# Nanobody substitutions against Sm D2

The target was small nuclear ribonucleoprotein Sm D2.

Target sequence: MSLLNKPKSEMTPEELQKREEEEFNTGPLSVLTQSVKNNTQVLINCRNNKKLLGRVKAFDRHCNMVLENVKEMWTEVPKSGKGKKKSKPVNKDRYISKMFLCGDSVIVVLRNPLIAGK

Starting nanobody, numbered sequentially: QVQLQESGGGLVQPGGSLRLSCAASGSTSGIDLMGWYRQVPGKERELVATILSDGNTYFADSARGRFTISRGNAKNTVYLQMNNLKPEDTAVYYCWSANYSSLRQKTWGQGTQVTVSS

Modelled complex:
């Protein structure tokens, strides 16, 4: 019987813990669970227009997470000196060995499709 | 088990400073992260700052530039230095700790009140 269909007010502490495990294994955050278990990368779109490619070391239900071996990626449009609008976007990146990411910054988390091809 | 004890809260005028302390005791060898949340009555807890065991830090936008977070020499104590305090910083401040495998199961202190009022 799935605990996801039972009101939390009717649960014992043991049932509440098991419900949380079920949510993380089958719910929308399961990609984070798999990254932790399998040491695989995820791609995270953040609200500050940056993308993070990294491994999830740990996370919680609010998408706060610790990431490792992170490639932070973004684009910039250089300003032209005379207001001319012909500047092309420039891709930027940097590496961060370990970071904390606040869940409020997260738009979406995706499995890294490039790793699945290898 | 880990127990956390906050101190250093109080009443301060706008523009003032306070230094919060959080002492961890018990089974502290497994602590990978420590940090601070705050809660205004009637609102959810808000992440303020986090420090990882390698010294990397995170700050919420509301705290960046005004607050600093550090660990004591024994690494069982965390400090939050709060400068240029504003009335909107009034809250109960909670220390928390976790390890990388249990970020979902944070340990919390009992909280310390910070009040910024003229």
């Amino acid at each position: 019987m799935s605990l996801l269909n039972k009101p939390k007010s009717e649960m014992t502490p043991e049932e509440l813990q098991k419900r949380e495990e079920e949510e993380f294994n089958t719910g929308p955050l399961s990609v984070l669970t798999q990254s932790v278990k399998n040491n695989t990368q995820v791609l995270i779109n953040c609200r500050n227009n940056k993308k993070l490619l990294g491994r999830v070391k740990a996370f919680d239900r609010h998408c706060n997470m610790v990431l490792e071996n992170v490639k932070e990626m973004w684009t910039e449009v250089p300003k032209s000196g005379k207001g001319k609008k012909k500047s092309k976007p420039v891709n930027k990146d940097r590496y961060i060995s370990k970071m904390f990411l606040c869940g409020d910054s997260v738009i979406v988390v995706l499995r890294n499709p490039l790793i699945a091809g290898k | 088990q880990v127990q956390l004890q906050e101190s250093g809260g109080g009443l301060v005028q706008p523009g003032g400073s306070l230094r919060l302390s959080c002492a961890a005791s018990g089974s502290t060898s497994g602590i990978d992260l420590m940090g601070w949340y705050r809660q205004v009555p009637g609102k959810e807890r808000e992440l303020v700052a986090t420090i990882l065991s390698d010294g990397n830090t995170y700050f919420a936008d509301s705290a960046r530039g005004r607050f600093t977070i550090s660990r004591g020499n024994a690494k069982n104590t965390v400090y939050l230095q709060m400068n240029n305090l504003k009335p909107e910083d009034t809250a109960v401040y909670y220390c928390w700790s976790a390890n990388y495998s249990s970020l979902r199961q944070k340990t919390w202190g009992q909280g310390t009140q910070v009040t910024v009022s003229s």

All structures and binding effects described here were computed, not measured.

## Step 1: Leu103Asp

The predicted outcome for Leu103Asp, relative to the starting design (the first template), was a large loss. In CDR3, Leu103 had rested against the target's Ala58, Phe59 and Met65, a greasy patch that probably could not accommodate a charge. The variant could not be placed reliably and was dropped.

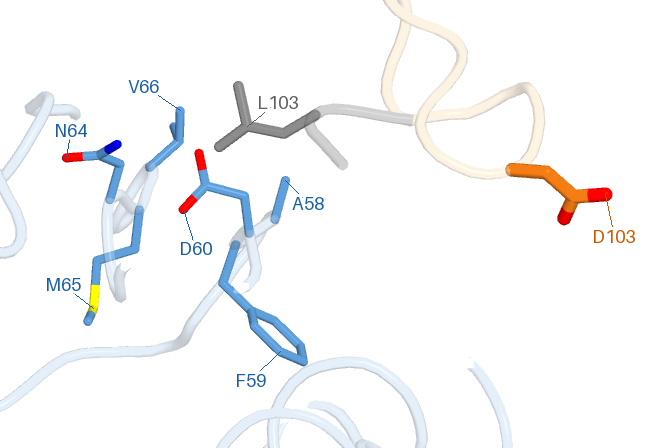
Leu103Asp overlaid on the template's pose near target Ala58, Phe59 and Met65, with the old side chain gray, the new one orange and target residues blue. The close-ups each come from a single predicted structure, whose polar contacts are dashed; some don't hold up in repeat predictions, and the text doesn't count them.

## Step 2: Arg104Glu

Following Arg104Glu, predicted binding was enhanced. Arg104 in CDR3 had lain against target Phe24, Phe59 and Asp60. Glutamate left Phe59 but formed a salt bridge with target Arg61 and a hydrogen bond to its backbone, which may have outweighed repulsion from target Glu20 and Asp60. This variant became the template.

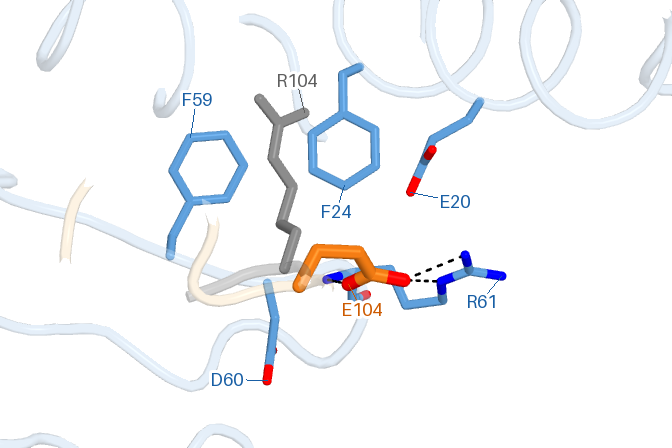
Arg104Glu with target Glu20, Phe24, Phe59, Asp60 and Arg61.

## Step 3: Thr50Leu + Trp96Asn

According to the model, Thr50Leu + Trp96Asn sharply decreased binding. Binder position 50 in CDR2 touched target Phe100 before and after, while position 96 in CDR3 had no stable partner either way. Binder Leu33 lost Phe100, but the contacts explained little of so large a drop. The pair was discarded.

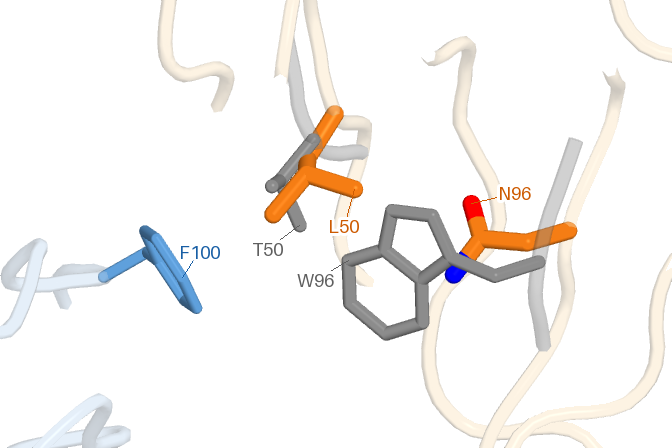
Thr50Leu + Trp96Asn near target Phe100.

## Step 4: Leu52Phe

Leu52Phe likely favored complex formation. In the template, this CDR2 leucine had reached only target Lys98, whereas phenylalanine also covered Val66, Met99 and Phe100. The broad ring presumably suited that nonpolar surface, although binder Leu47 and Thr50 slipped off Phe100. Binder Asn56 gained a hydrogen bond to target Ser97, and the substitution was carried forward.

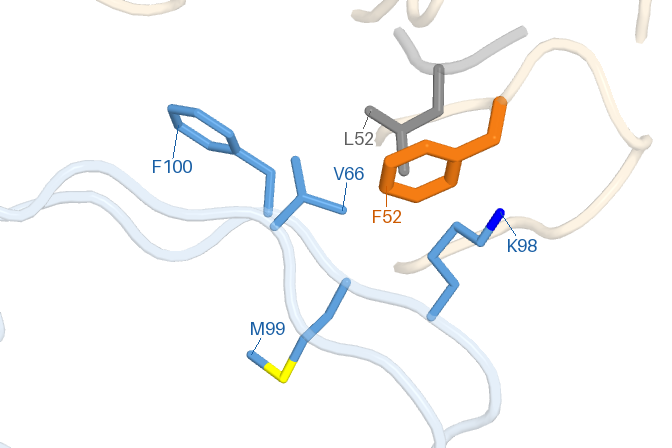
Leu52Phe with target Val66, Lys98, Met99 and Phe100.

## Step 5: Asn56Ser

Against the template, Asn56Ser was a predicted wash. The shorter CDR2 side chain still leaned on target Lys98 but gave up the hydrogen bond to Ser97, suggesting that this bond contributed little. Asparagine stayed.

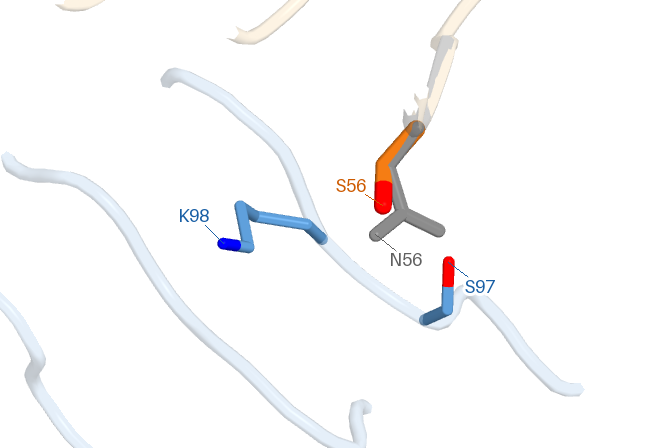
Asn56Ser beside target Ser97 and Lys98.

## Step 6: Thr50Met + Tyr58Glu

After Thr50Met + Tyr58Glu, modelled binding was greatly reduced. In CDR2, Thr50 had only grazed target Phe100, while Tyr58 had lain on Ile96 and Met99. No dependable arrangement of the complex emerged, so neither substitution could be singled out, and neither was kept.

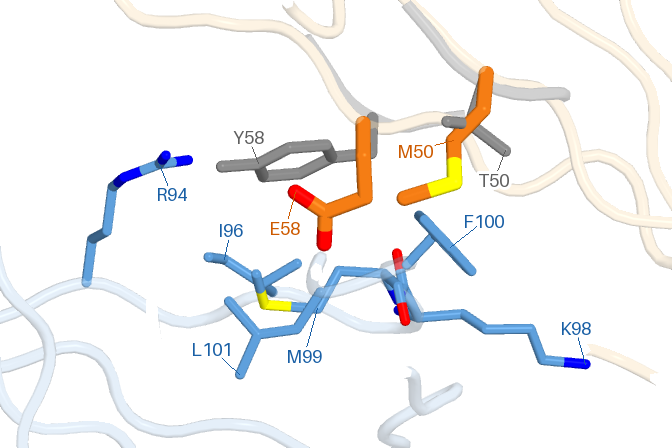
Thr50Met + Tyr58Glu overlaid on the template's pose near target Ile96, Met99 and Phe100.

## Step 7: Tyr58Asp + Asn99Ser

The model indicated that Tyr58Asp + Asn99Ser increased binding. Binder Asp58 kept tyrosine's contact with target Met99 but not with Ile96, and binder position 99 in CDR3 had no lasting contact in either form. A short acid may have suited the surroundings of target Arg94 and Lys98, but no new contact accounted for the gain. Both substitutions entered the template.

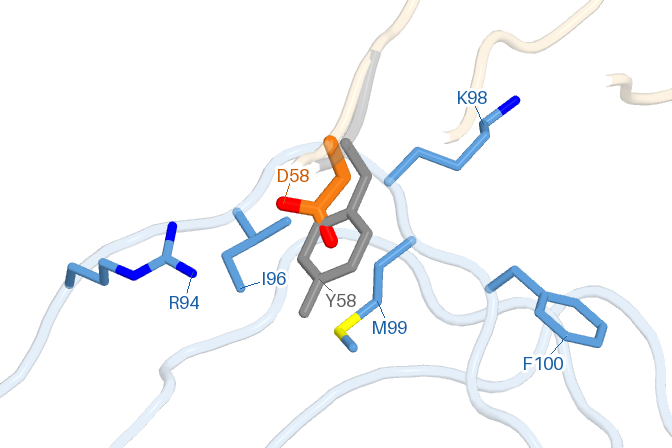
Tyr58Asp with target Arg94, Ile96, Lys98 and Met99.

## Step 8: Phe52Leu + Asp58Tyr

Phe52Leu + Asp58Tyr likely disfavored complex formation. With these starting residues restored, binder position 52 lost target Val66 and Phe100, and position 58 moved from Met99 to Phe100 and Cys102. The salt bridge from binder Asp54 to target Lys98 also disappeared. Tyrosine's new packing apparently did not compensate, and the template stood.

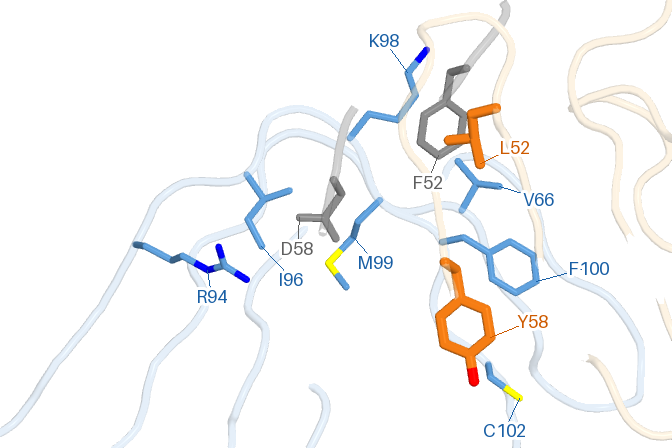
Phe52Leu + Asp58Tyr with target Val66, Lys98, Met99, Phe100 and Cys102.

## Step 9: Asp58Gly

Compared with the template, Asp58Gly was a predicted loss. Binder Asp58 had touched target Met99, and glycine made no consistent contact. The aspartate therefore seemed to contribute something of its own, whether packing, charge or a less flexible backbone, and it was retained.

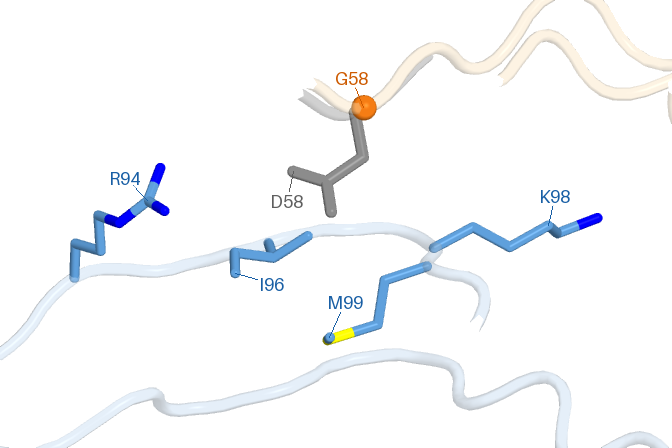
Asp58Gly near target Arg94, Ile96, Lys98 and Met99.

## Step 10: Phe52Met + Tyr100Ala

Following Phe52Met + Tyr100Ala, computed binding was reduced. Binder Met52 held target Lys98, Met99 and Phe100 but missed Val66. In CDR3, Ala100 kept target Lys57 and Val66 but lost Ala58. The nanobody also shifted on the target. Removing either ring could have loosened the fit, and the pair was set aside.

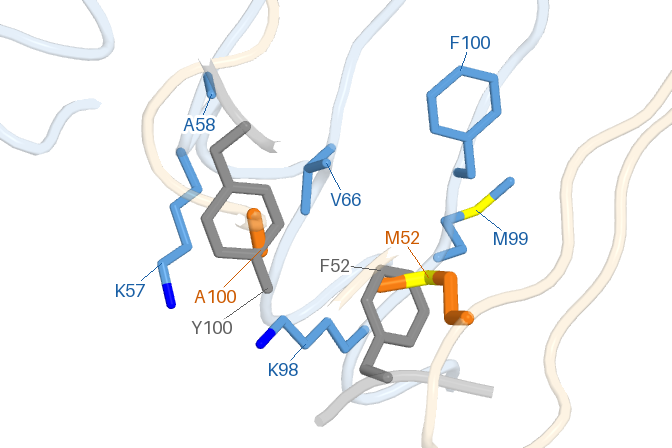
Phe52Met + Tyr100Ala with target Lys57, Ala58, Val66, Lys98, Met99 and Phe100.

## Step 11: Thr50Ala + Asn56Tyr

In the model, Thr50Ala + Asn56Tyr strongly decreased binding. Binder Ala50 lost threonine's faint touch on target Phe100, and Tyr56 lay against target Ser97 and Lys98 without asparagine's hydrogen bond. Binder Phe52 also came off Phe100, possibly the costlier change given how little that bond had mattered earlier. Neither substitution was adopted.

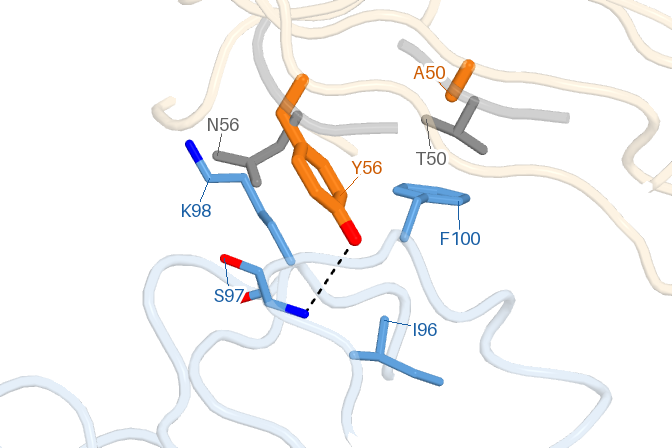
Thr50Ala + Asn56Tyr with target Ser97, Lys98 and Phe100.

## Step 12: Tyr100Arg

Tyr100Arg was predicted to disfavor complex formation heavily. Binder Tyr100 had covered target Lys57, Ala58 and Val66, and with arginine the model found no convincing placement. A positive charge was probably ill suited to a nonpolar patch flanked by target Lys57 and Lys98. Tyrosine remained.

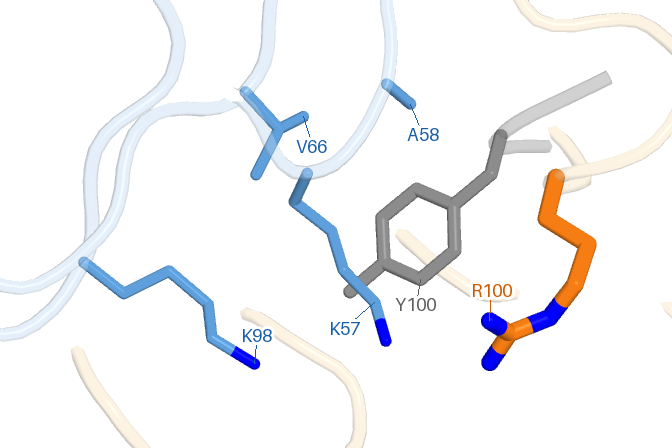
Tyr100Arg overlaid on the template's pose near target Lys57, Ala58, Val66 and Lys98.

## Step 13: Asn56Asp

The computed outcome for Asn56Asp was a wash against the template. Aspartate preserved asparagine's contacts with target Ser97 and Lys98 and added a salt bridge to the lysine. Binder Asp54 already paired with that lysine, so another acid may have had little to offer. The template was unchanged.

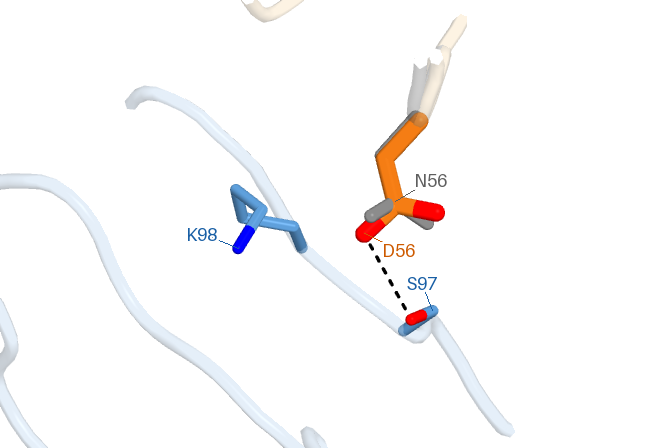
Asn56Asp beside target Ser97 and Lys98.

## Step 14: Phe52Gln

With Phe52Gln, predicted binding fell steeply. Glutamine kept target Lys98 but lost Val66, Met99 and Phe100, and binder Asp61 lost its salt bridge to target Lys50. Binder Leu33, Leu47 and Thr50 picked up contacts on the same patch, yet apparently could not replace the ring. Phenylalanine was kept.

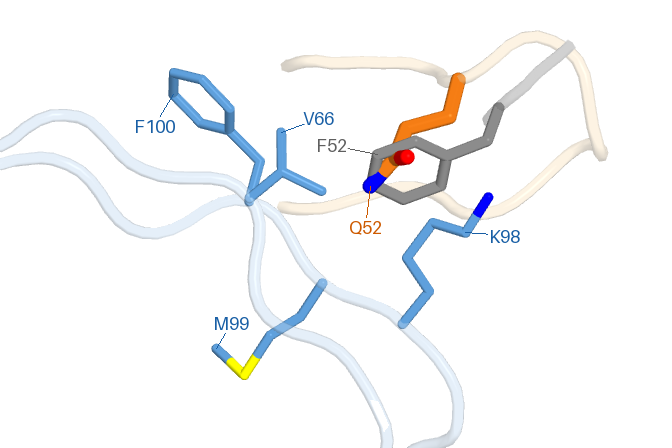
Phe52Gln with target Val66, Lys98, Met99 and Phe100.

## Step 15: Asp54Glu + Tyr100Leu

According to the model, Asp54Glu + Tyr100Leu left binding essentially unaffected. Glu54 in CDR2 maintained the salt bridge to target Lys98, and binder Leu100 covered target Lys57, Ala58 and Val66 as tyrosine had. Binder Asp58 gained a salt bridge to target Arg94. Each replacement seemed to fill its predecessor's role, but the pair was not carried forward.

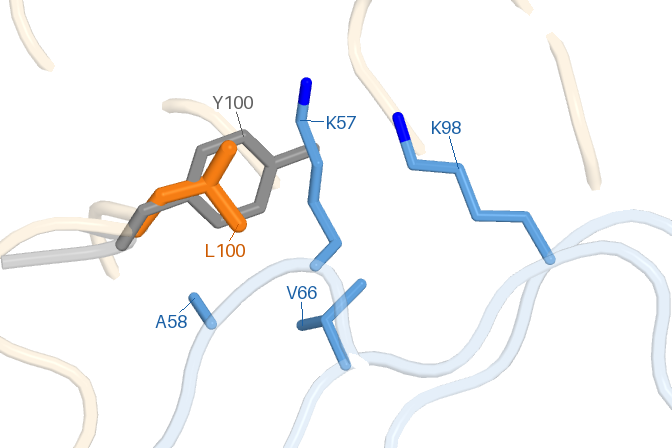
Tyr100Leu with target Lys57, Ala58, Val66 and Lys98.

## Step 16: Thr57Ser + Asp58Glu

Thr57Ser + Asp58Glu likely disfavored complex formation. In CDR2, Ser57 lost threonine's glancing contact with target Lys98, while the longer Glu58 traded target Met99 for Ile96 and a salt bridge with Arg94. Leaving Met99 may have mattered, though the substitutions were not separated. Both were dropped.

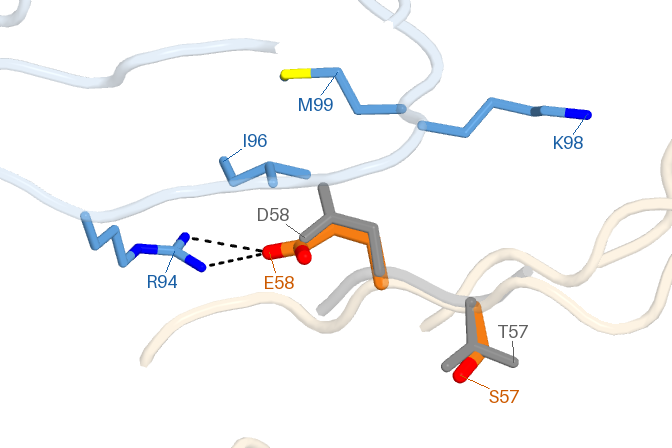
Thr57Ser + Asp58Glu with target Arg94, Ile96, Lys98 and Met99.

## Step 17: Phe52Thr + Glu104His

Relative to the template, Phe52Thr + Glu104His was a large predicted loss. Threonine removed the ring spanning target Val66, Lys98, Met99 and Phe100. Histidine replaced a glutamate that, in this template, hydrogen-bonded to target His62 and, through its backbone, to Asp60. The resulting complex was too uncertain to interpret, and the pair was discarded.

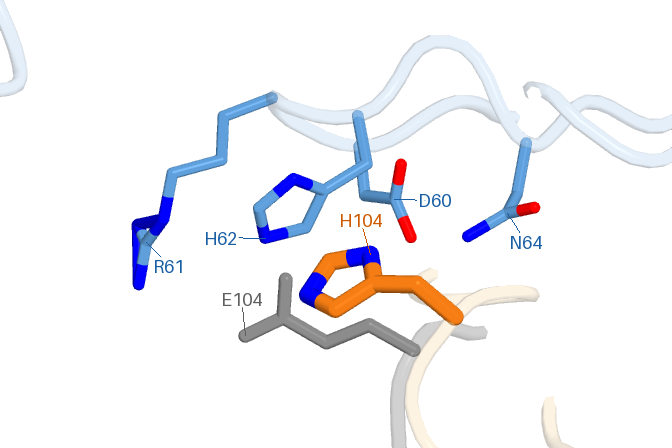
Glu104His overlaid on the template's pose near target Asp60, Arg61, His62 and Asn64.

## Step 18: Asn56Ser + Thr57Trp

Following Asn56Ser + Thr57Trp, predicted binding was about the same. Binder Ser56 kept both the hydrogen bond to target Ser97 and the contact with Lys98. Binder Trp57, like threonine, only brushed Lys98, so its bulk probably went unused. Binder Asp58 paired with target Arg94, to no clear benefit, and the template stayed.

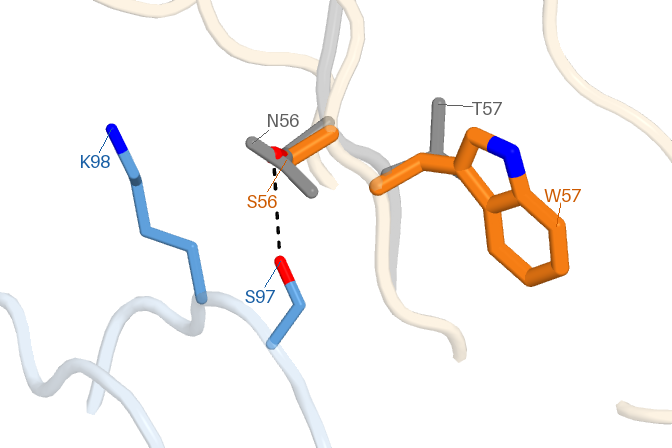
Asn56Ser + Thr57Trp beside target Ser97 and Lys98.

## Final design: Leu52Phe + Tyr58Asp + Asn99Ser + Arg104Glu

The best design was the template from step 7. Its predicted binding was far better than that of the starting nanobody, with moderate confidence in the modelled interface.

Final sequence: QVQLQESGGGLVQPGGSLRLSCAASGSTSGIDLMGWYRQVPGKERELVATIFSDGNTDFADSARGRFTISRGNAKNTVYLQMNNLKPEDTAVYYCWSASYSSLEQKTWGQGTQVTVSS

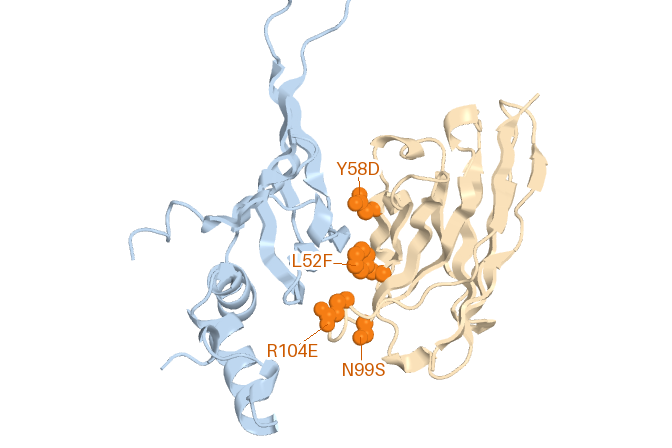
The final complex, with the target pale blue, the binder pale orange and side chains differing from the start as orange spheres.

## What the predictions favored

The predictions favored a nonpolar core. At binder position 52, phenylalanine did best across target Val66, Lys98, Met99 and Phe100. Binder Leu103 covered target Ala58, Phe59, Asn64, Met65 and Val66, and binder position 100 suited tyrosine or, in a paired substitution, leucine against target Lys57, Ala58 and Val66.

Around that core, the models favored acids on the binder: Glu104 by the target's Asp60 to His62 stretch, Asp58 against target Met99 (adopted together with Ser99), and aspartate or glutamate at 54 facing target Lys98. Binder position 56 accepted asparagine, serine or aspartate, and extra salt bridges did not reliably help.

The predictions argued against charged or polar replacements in the binder's core, notably Asp103, Arg100 and Gln52, and against glycine at 58. Every variant that replaced binder Thr50 also fared much worse, although each carried a second substitution that could have been responsible.